Substitutions in a minibinder against a Saprolegniaceae PX domain-containing protein

Target, a PX domain-containing protein from Saprolegniaceae (possibly just one domain of it): MLPLLRSSLSSSEKQSLRCCVRGTSVVKRQGLFLSSLQVLYHIKVRVADEVWVSQTAMDDILQLHAQLLSIAKQHCTEFTKALSSLPCPKEPLFKKTEMLVIKGMCGELEHYLLNLVKLCERFDTPDVDLVEAQTLHFLKAAALQSSH

Starting minibinder, 79 residues: EDILIRSYFFDEDTGDFLGTVETKRINGKERLFYIDGDSKEEYEEPDSDDDEPYYPEITITKDGKKIPIPVPVLKLKRR

The site centered on an exposed target strand running from C20 to Q30, with a neighboring helix carrying M99, I102 and K103. The binder's first strand paired with the target strand, its L4, R6, Y8 and F10 making backbone hydrogen bonds to target K28, V26, T24 and R22, respectively. Binder Y8, F10 and F17 leaned against the helix, while I5, S7 and F9 faced the sheet.

All structures and binding outcomes here came from computation, not measurement. A script chose the substitutions and applied them to the best binder so far, called the baseline.

1. Variant E12→V + L74→G + R78→Q, modelled against the target, showed a loss in predicted affinity. It could not be placed with confidence. Binder E12 had rested against target C20 and formed a salt bridge with target K44, which valine cannot do. Since binder L74 had only grazed the target and R78 had no lasting contact, the missing acid was the likeliest cause.

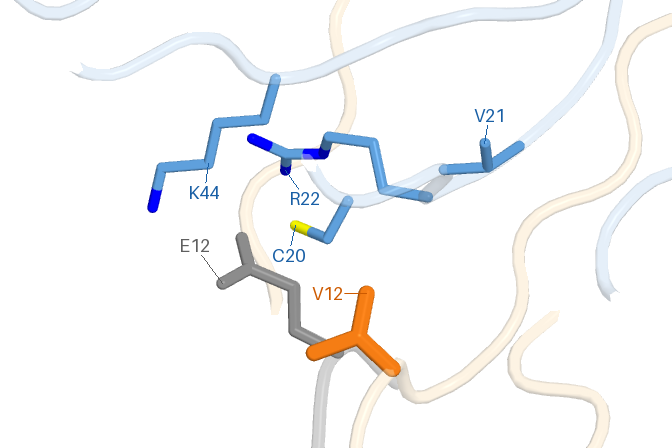
Binder E12→V near target C20, R22 and K44, with the old side chain gray, the new one orange and target residues blue. Dashes in these pictures mark polar contacts in a single prediction; the text goes by what most predictions agree on, which may be fewer bonds.

2. Grafting I5→M + Y8→V + E12→R + G15→D onto the baseline greatly loosened its predicted grip. No reliable binding arrangement emerged. Binder Y8 had covered target M99 and I102, probably beyond the reach of valine, and R12 would put a positive charge beside target K44. Either could have hurt, as could the other substitutions.

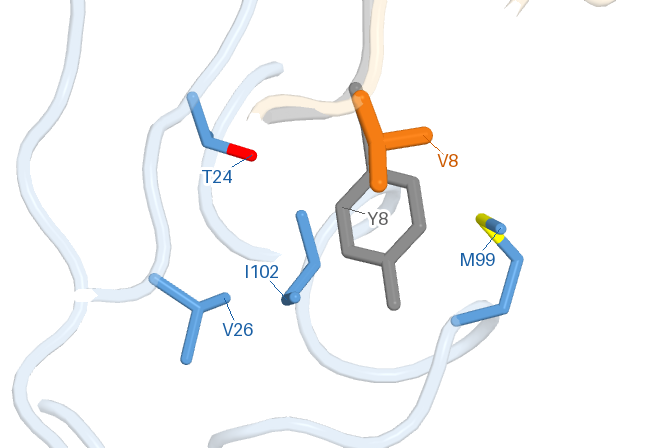
Binder Y8→V with target T24, V26, M99 and I102.

3. The computed effect of I3→V + F9→K + E12→S + Y55→W on binding was unfavorable. The binder's position was again uncertain. Lysine replaced a ring that had lain against target H42, and serine removed the charge that paired with target K44. Tryptophan also added bulk where binder Y55 had met target V53 and L144, so there were several suspects.

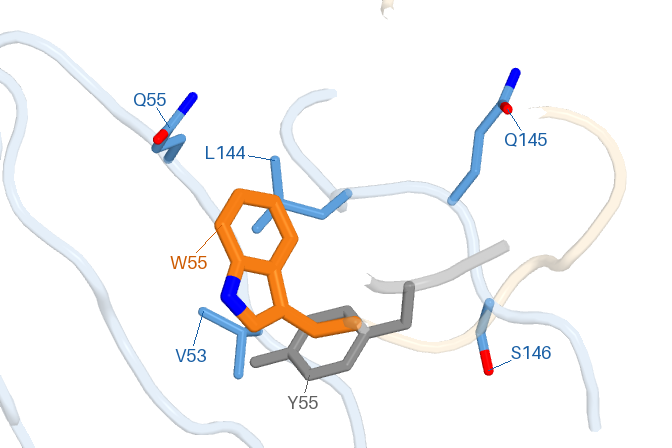
Binder Y55→W, overlaid on the earlier design's pose, near target V53, L144 and Q145.

4. Relative to the baseline, I3→V + Y8→P + F9→Y + Y55→T sharply lowered predicted affinity. There was no trustworthy complex to inspect, but the proline stood out. It lacks the backbone NH used in strand pairing and tends to kink strands. At binder position 8, it probably disrupted pairing with target T24 while also removing the ring from target M99 and I102.

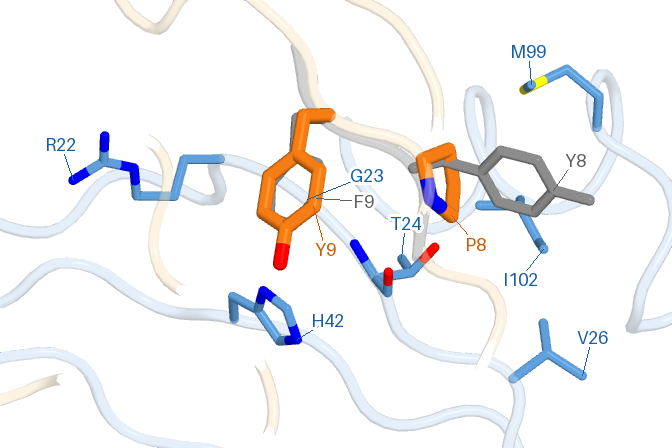
Binder Y8→P + F9→Y, overlaid on the earlier design's pose, with target T24, H42, M99 and I102.

5. With I5→F + R6→E + Y55→L in place, the binder was predicted to underperform the baseline. Its placement was unresolved. Binder I5 had sat against target V27, where a rigid ring may fit less well than a branched side chain. Binder R6 had paired with target V26 through its backbone, so the old contacts did not show whether reversing its charge mattered.

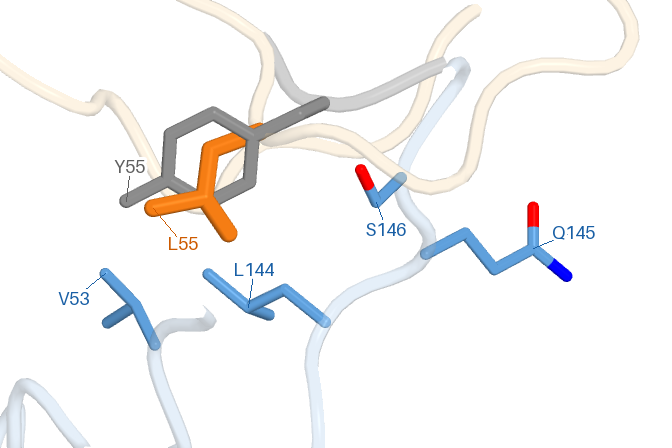
Binder Y55→L, overlaid on the earlier design's pose, near target V53 and L144.

6. Variant Y55→F showed essentially no change in predicted affinity, and the baseline stayed. The tyrosine had lain against target V53 and L144, whereas phenylalanine merely brushed target Q145. That suggested neither the hydroxyl nor this loop's packing contributed much.

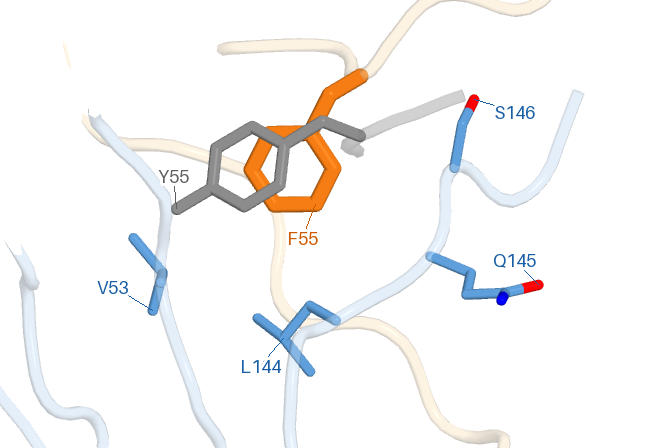
Binder Y55→F with target V53, L144 and Q145.

7. Adding F10→W + P53→D + P72→L greatly improved the predicted grip, and this became the baseline. The binder settled into a shifted position. Its W10 kept the backbone bond to target R22 and the contacts with target M99 and K103, and traded target G23 for packing against R22 and I102. The larger ring plausibly filled the space between strand and helix better, though it was not tested alone.

Binder D53 made no lasting contact, and L72 kept target S25 but let go of H42 and Q55. Binder E12 also took over from P70 in resting against target R22.

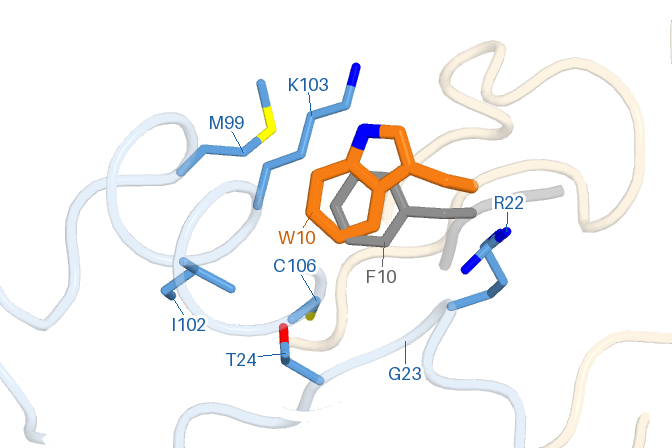
Binder F10→W among target R22, G23, M99, I102 and K103.

8. For L4→H + F17→D + P70→F, the predicted effect on binding was unfavorable. Binder H4 kept the backbone bond to target K28, D17 exchanged packing against target M99 for a salt bridge with K103, and F70 reached target R22 and V53. The binder shifted and gained hydrogen bonds to the target strand, but its Y8 left target I102 and its W10 left target M99 and K103. The new contacts apparently did not make up for the lost cover over the helix.

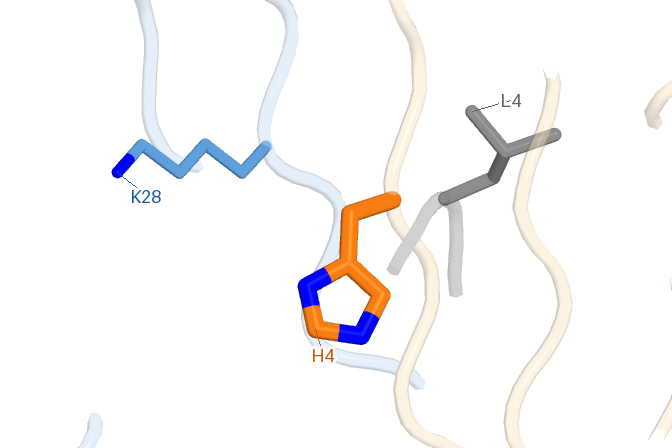
Binder L4→H beside target K28.

9. Measured against the baseline's prediction, S7→E alone sharply lowered computed affinity. Glutamate still touched and hydrogen-bonded to target S25. Nearby, however, binder F9 lost target H42, which binder L72 picked up, and binder W10 lost its packing against target R22. A longer, charged side chain may have crowded a spot suited to serine, though the contacts only partly explained so large a drop.

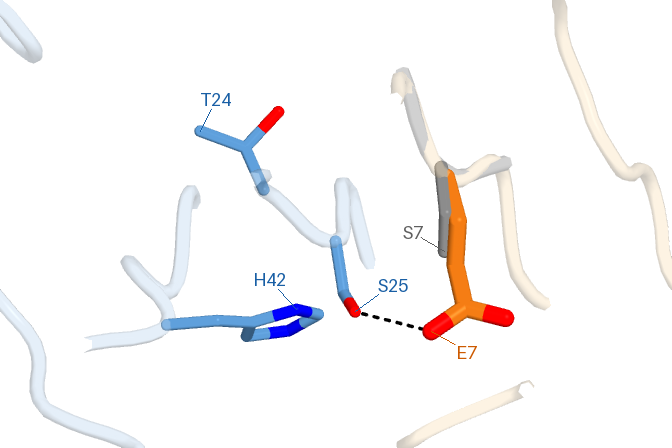
Binder S7→E with target T24, S25 and H42.

10. With I5→W + R6→N + K77→S, the binder was predicted to fall far short of the baseline. No dependable pose was found. Binder I5 had fitted against target S25 and V27, where tryptophan may have been too bulky. Asparagine is also a poor strand former and could have weakened pairing with target V26. Binder K77 had hardly touched the target.

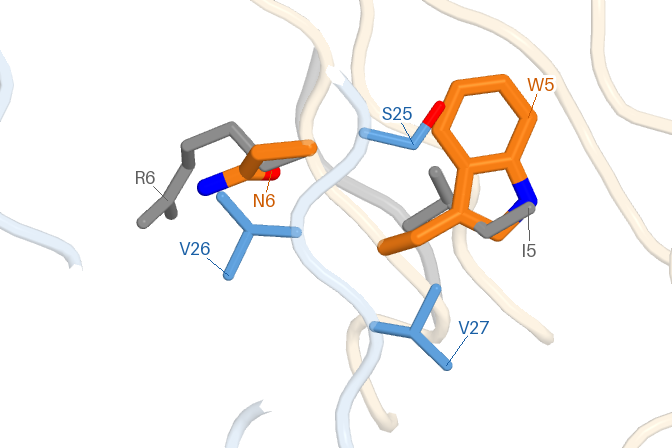
Binder I5→W + R6→N along target S25, V26 and V27.

11. Variant R6→E + E12→Q + Y55→E showed a large loss in predicted affinity. The model could not settle on a placement. In this baseline, binder E12 formed salt bridges with target K44 and R46. Glutamine has nearly the same shape but no charge, which pointed to the value of the acid. Still, R6→E had also appeared in variant 5 and could have shared the blame.

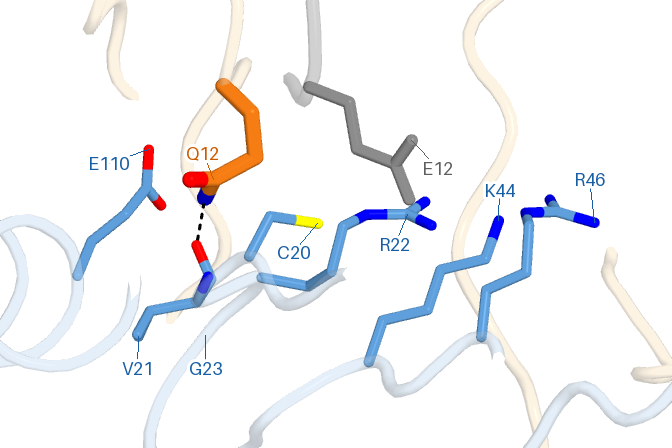
Binder E12→Q near target C20, R22, K44 and R46.

12. Grafting I5→V + Y55→T + R78→K + R79→Q onto the baseline left its predicted grip about the same, so none was kept. Binder V5 held target V27 but lost S25. Binder T55 met target V53 and L144, where the tyrosine no longer had steady contact, and binder P56 also reached L144. The tail residues stayed clear of the target. These small gains and losses either cancelled or mattered little.

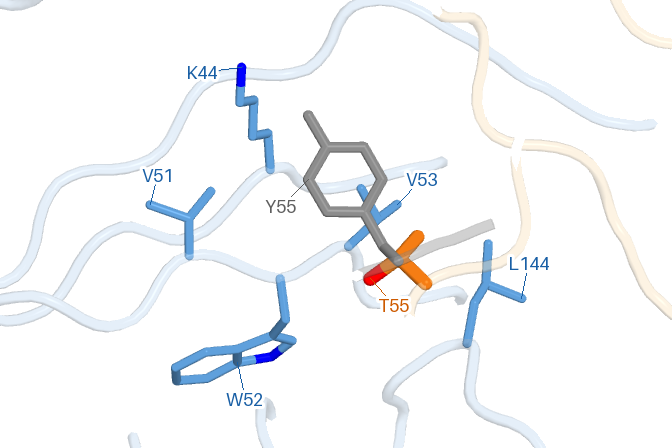
Binder Y55→T near target V53 and L144.

13. The computed effect of W10→F + F17→I + L72→R + L74→K was strongly unfavorable. Binder F10 kept target R22 and touched G23 and C106, but lost M99, I102 and K103. Binder I17 still met target M99, while R72 left target S25 and K74 made no steady contact. The binder shifted, its backbone bond to target K28 passing from L4 to I3, and its D2 gained a salt bridge with target R29. The smaller ring at position 10 was a plausible cause, though not an isolated one.

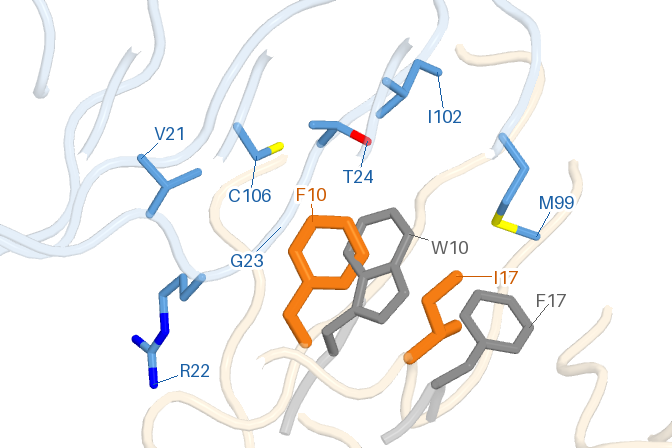
Binder W10→F + F17→I with target R22, G23, M99, I102 and C106.

14. Compared with the baseline, D2→E + F9→Y + S48→N + Y55→T raised predicted affinity, and all four were carried forward. Binder E2 formed a salt bridge with target K28 that the shorter aspartate had not. Binder Y9 kept target H42 but lost G23, T55 rested against target V53, and N48 made no lasting contact. Since Y55→T had brought no net gain in variant 12, the salt bridge was an attractive explanation, but an unproven one.

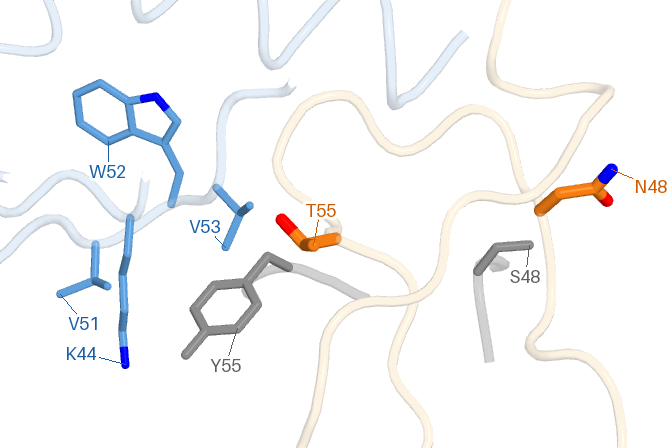
Binder Y55→T + S48→N with target K44, V51, W52 and V53.

15. With K75→P in place, the binder was predicted to outbind the baseline, and replaced it. Neither residue made steady contact with the target. Binder D11 actually lost a backbone hydrogen bond to target R22, and binder E12 lost packing against target K44, so the contacts did not explain the gain. Proline may have stiffened the loop, or removing a positive charge may have helped near a basic site.

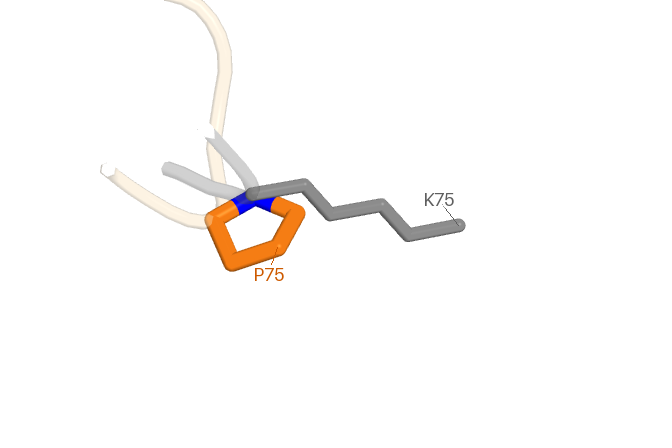
Binder K75→P, with no target residue close enough to be drawn.

16. Variant R6→W + W10→Y + P56→Q + K77→L showed a large loss in predicted affinity. Binder W6 added packing against target V26 and K28, while Q56 and L77 had little or no contact. Binder Y10 kept its backbone bond to target R22 and touched target G23 and K103, but lost M99 and I102. The binder shifted, and its E2 lost the salt bridge with target K28. As in variant 13, a smaller ring at position 10 coincided with poorer cover of the helix.

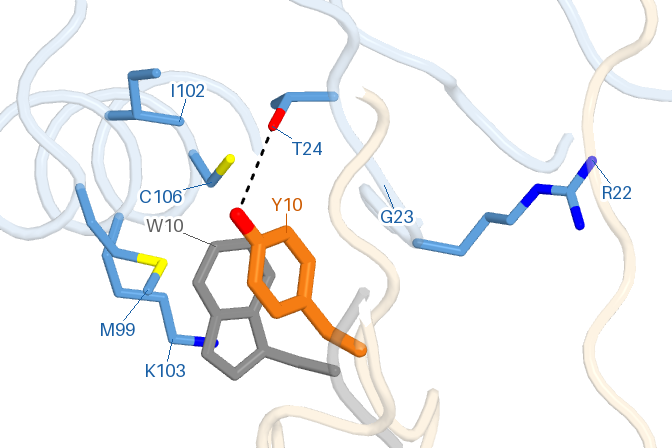
Binder W10→Y with target R22, G23, M99, I102 and K103.

The best design was variant 15, carrying D2→E + F9→Y + F10→W + S48→N + P53→D + Y55→T + P72→L + K75→P. It had a confidently modelled interface and was predicted to bind far better than the starting binder.

Final sequence: EEILIRSYYWDEDTGDFLGTVETKRINGKERLFYIDGDSKEEYEEPDNDDDEDYTPEITITKDGKKIPIPVLVLPLKRR

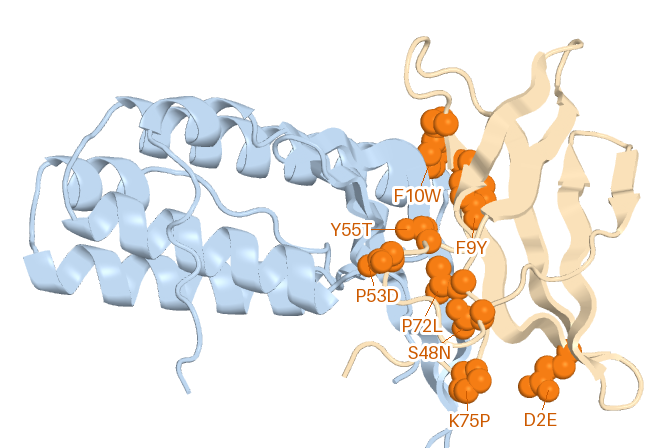
The whole final complex, with the target pale blue, the binder pale orange and side chains that differ from the start as orange spheres.

For this target, the predictions favored an unbroken binder strand pairing through positions 4, 6, 8 and 10 with target K28, V26, T24 and R22. They favored binder Y8, W10 and F17 covering the helix around target M99 and I102. On the sheet side, they favored a modest branched residue at binder position 5, a small serine at 7 and an aromatic ring at 9. Glutamates suited the basic ends of the site, with binder E12 facing target K44 and R46 and binder E2 facing target K28. Away from the interface, proline was preferred to lysine at 75.

The predictions argued against glutamate at binder position 7. Less directly, because other substitutions came along, they also argued against proline in the pairing strand, bulky rings at 5, smaller rings at 10, losing the acid at 12, and trading hydrophobic cover of the helix for polar contacts.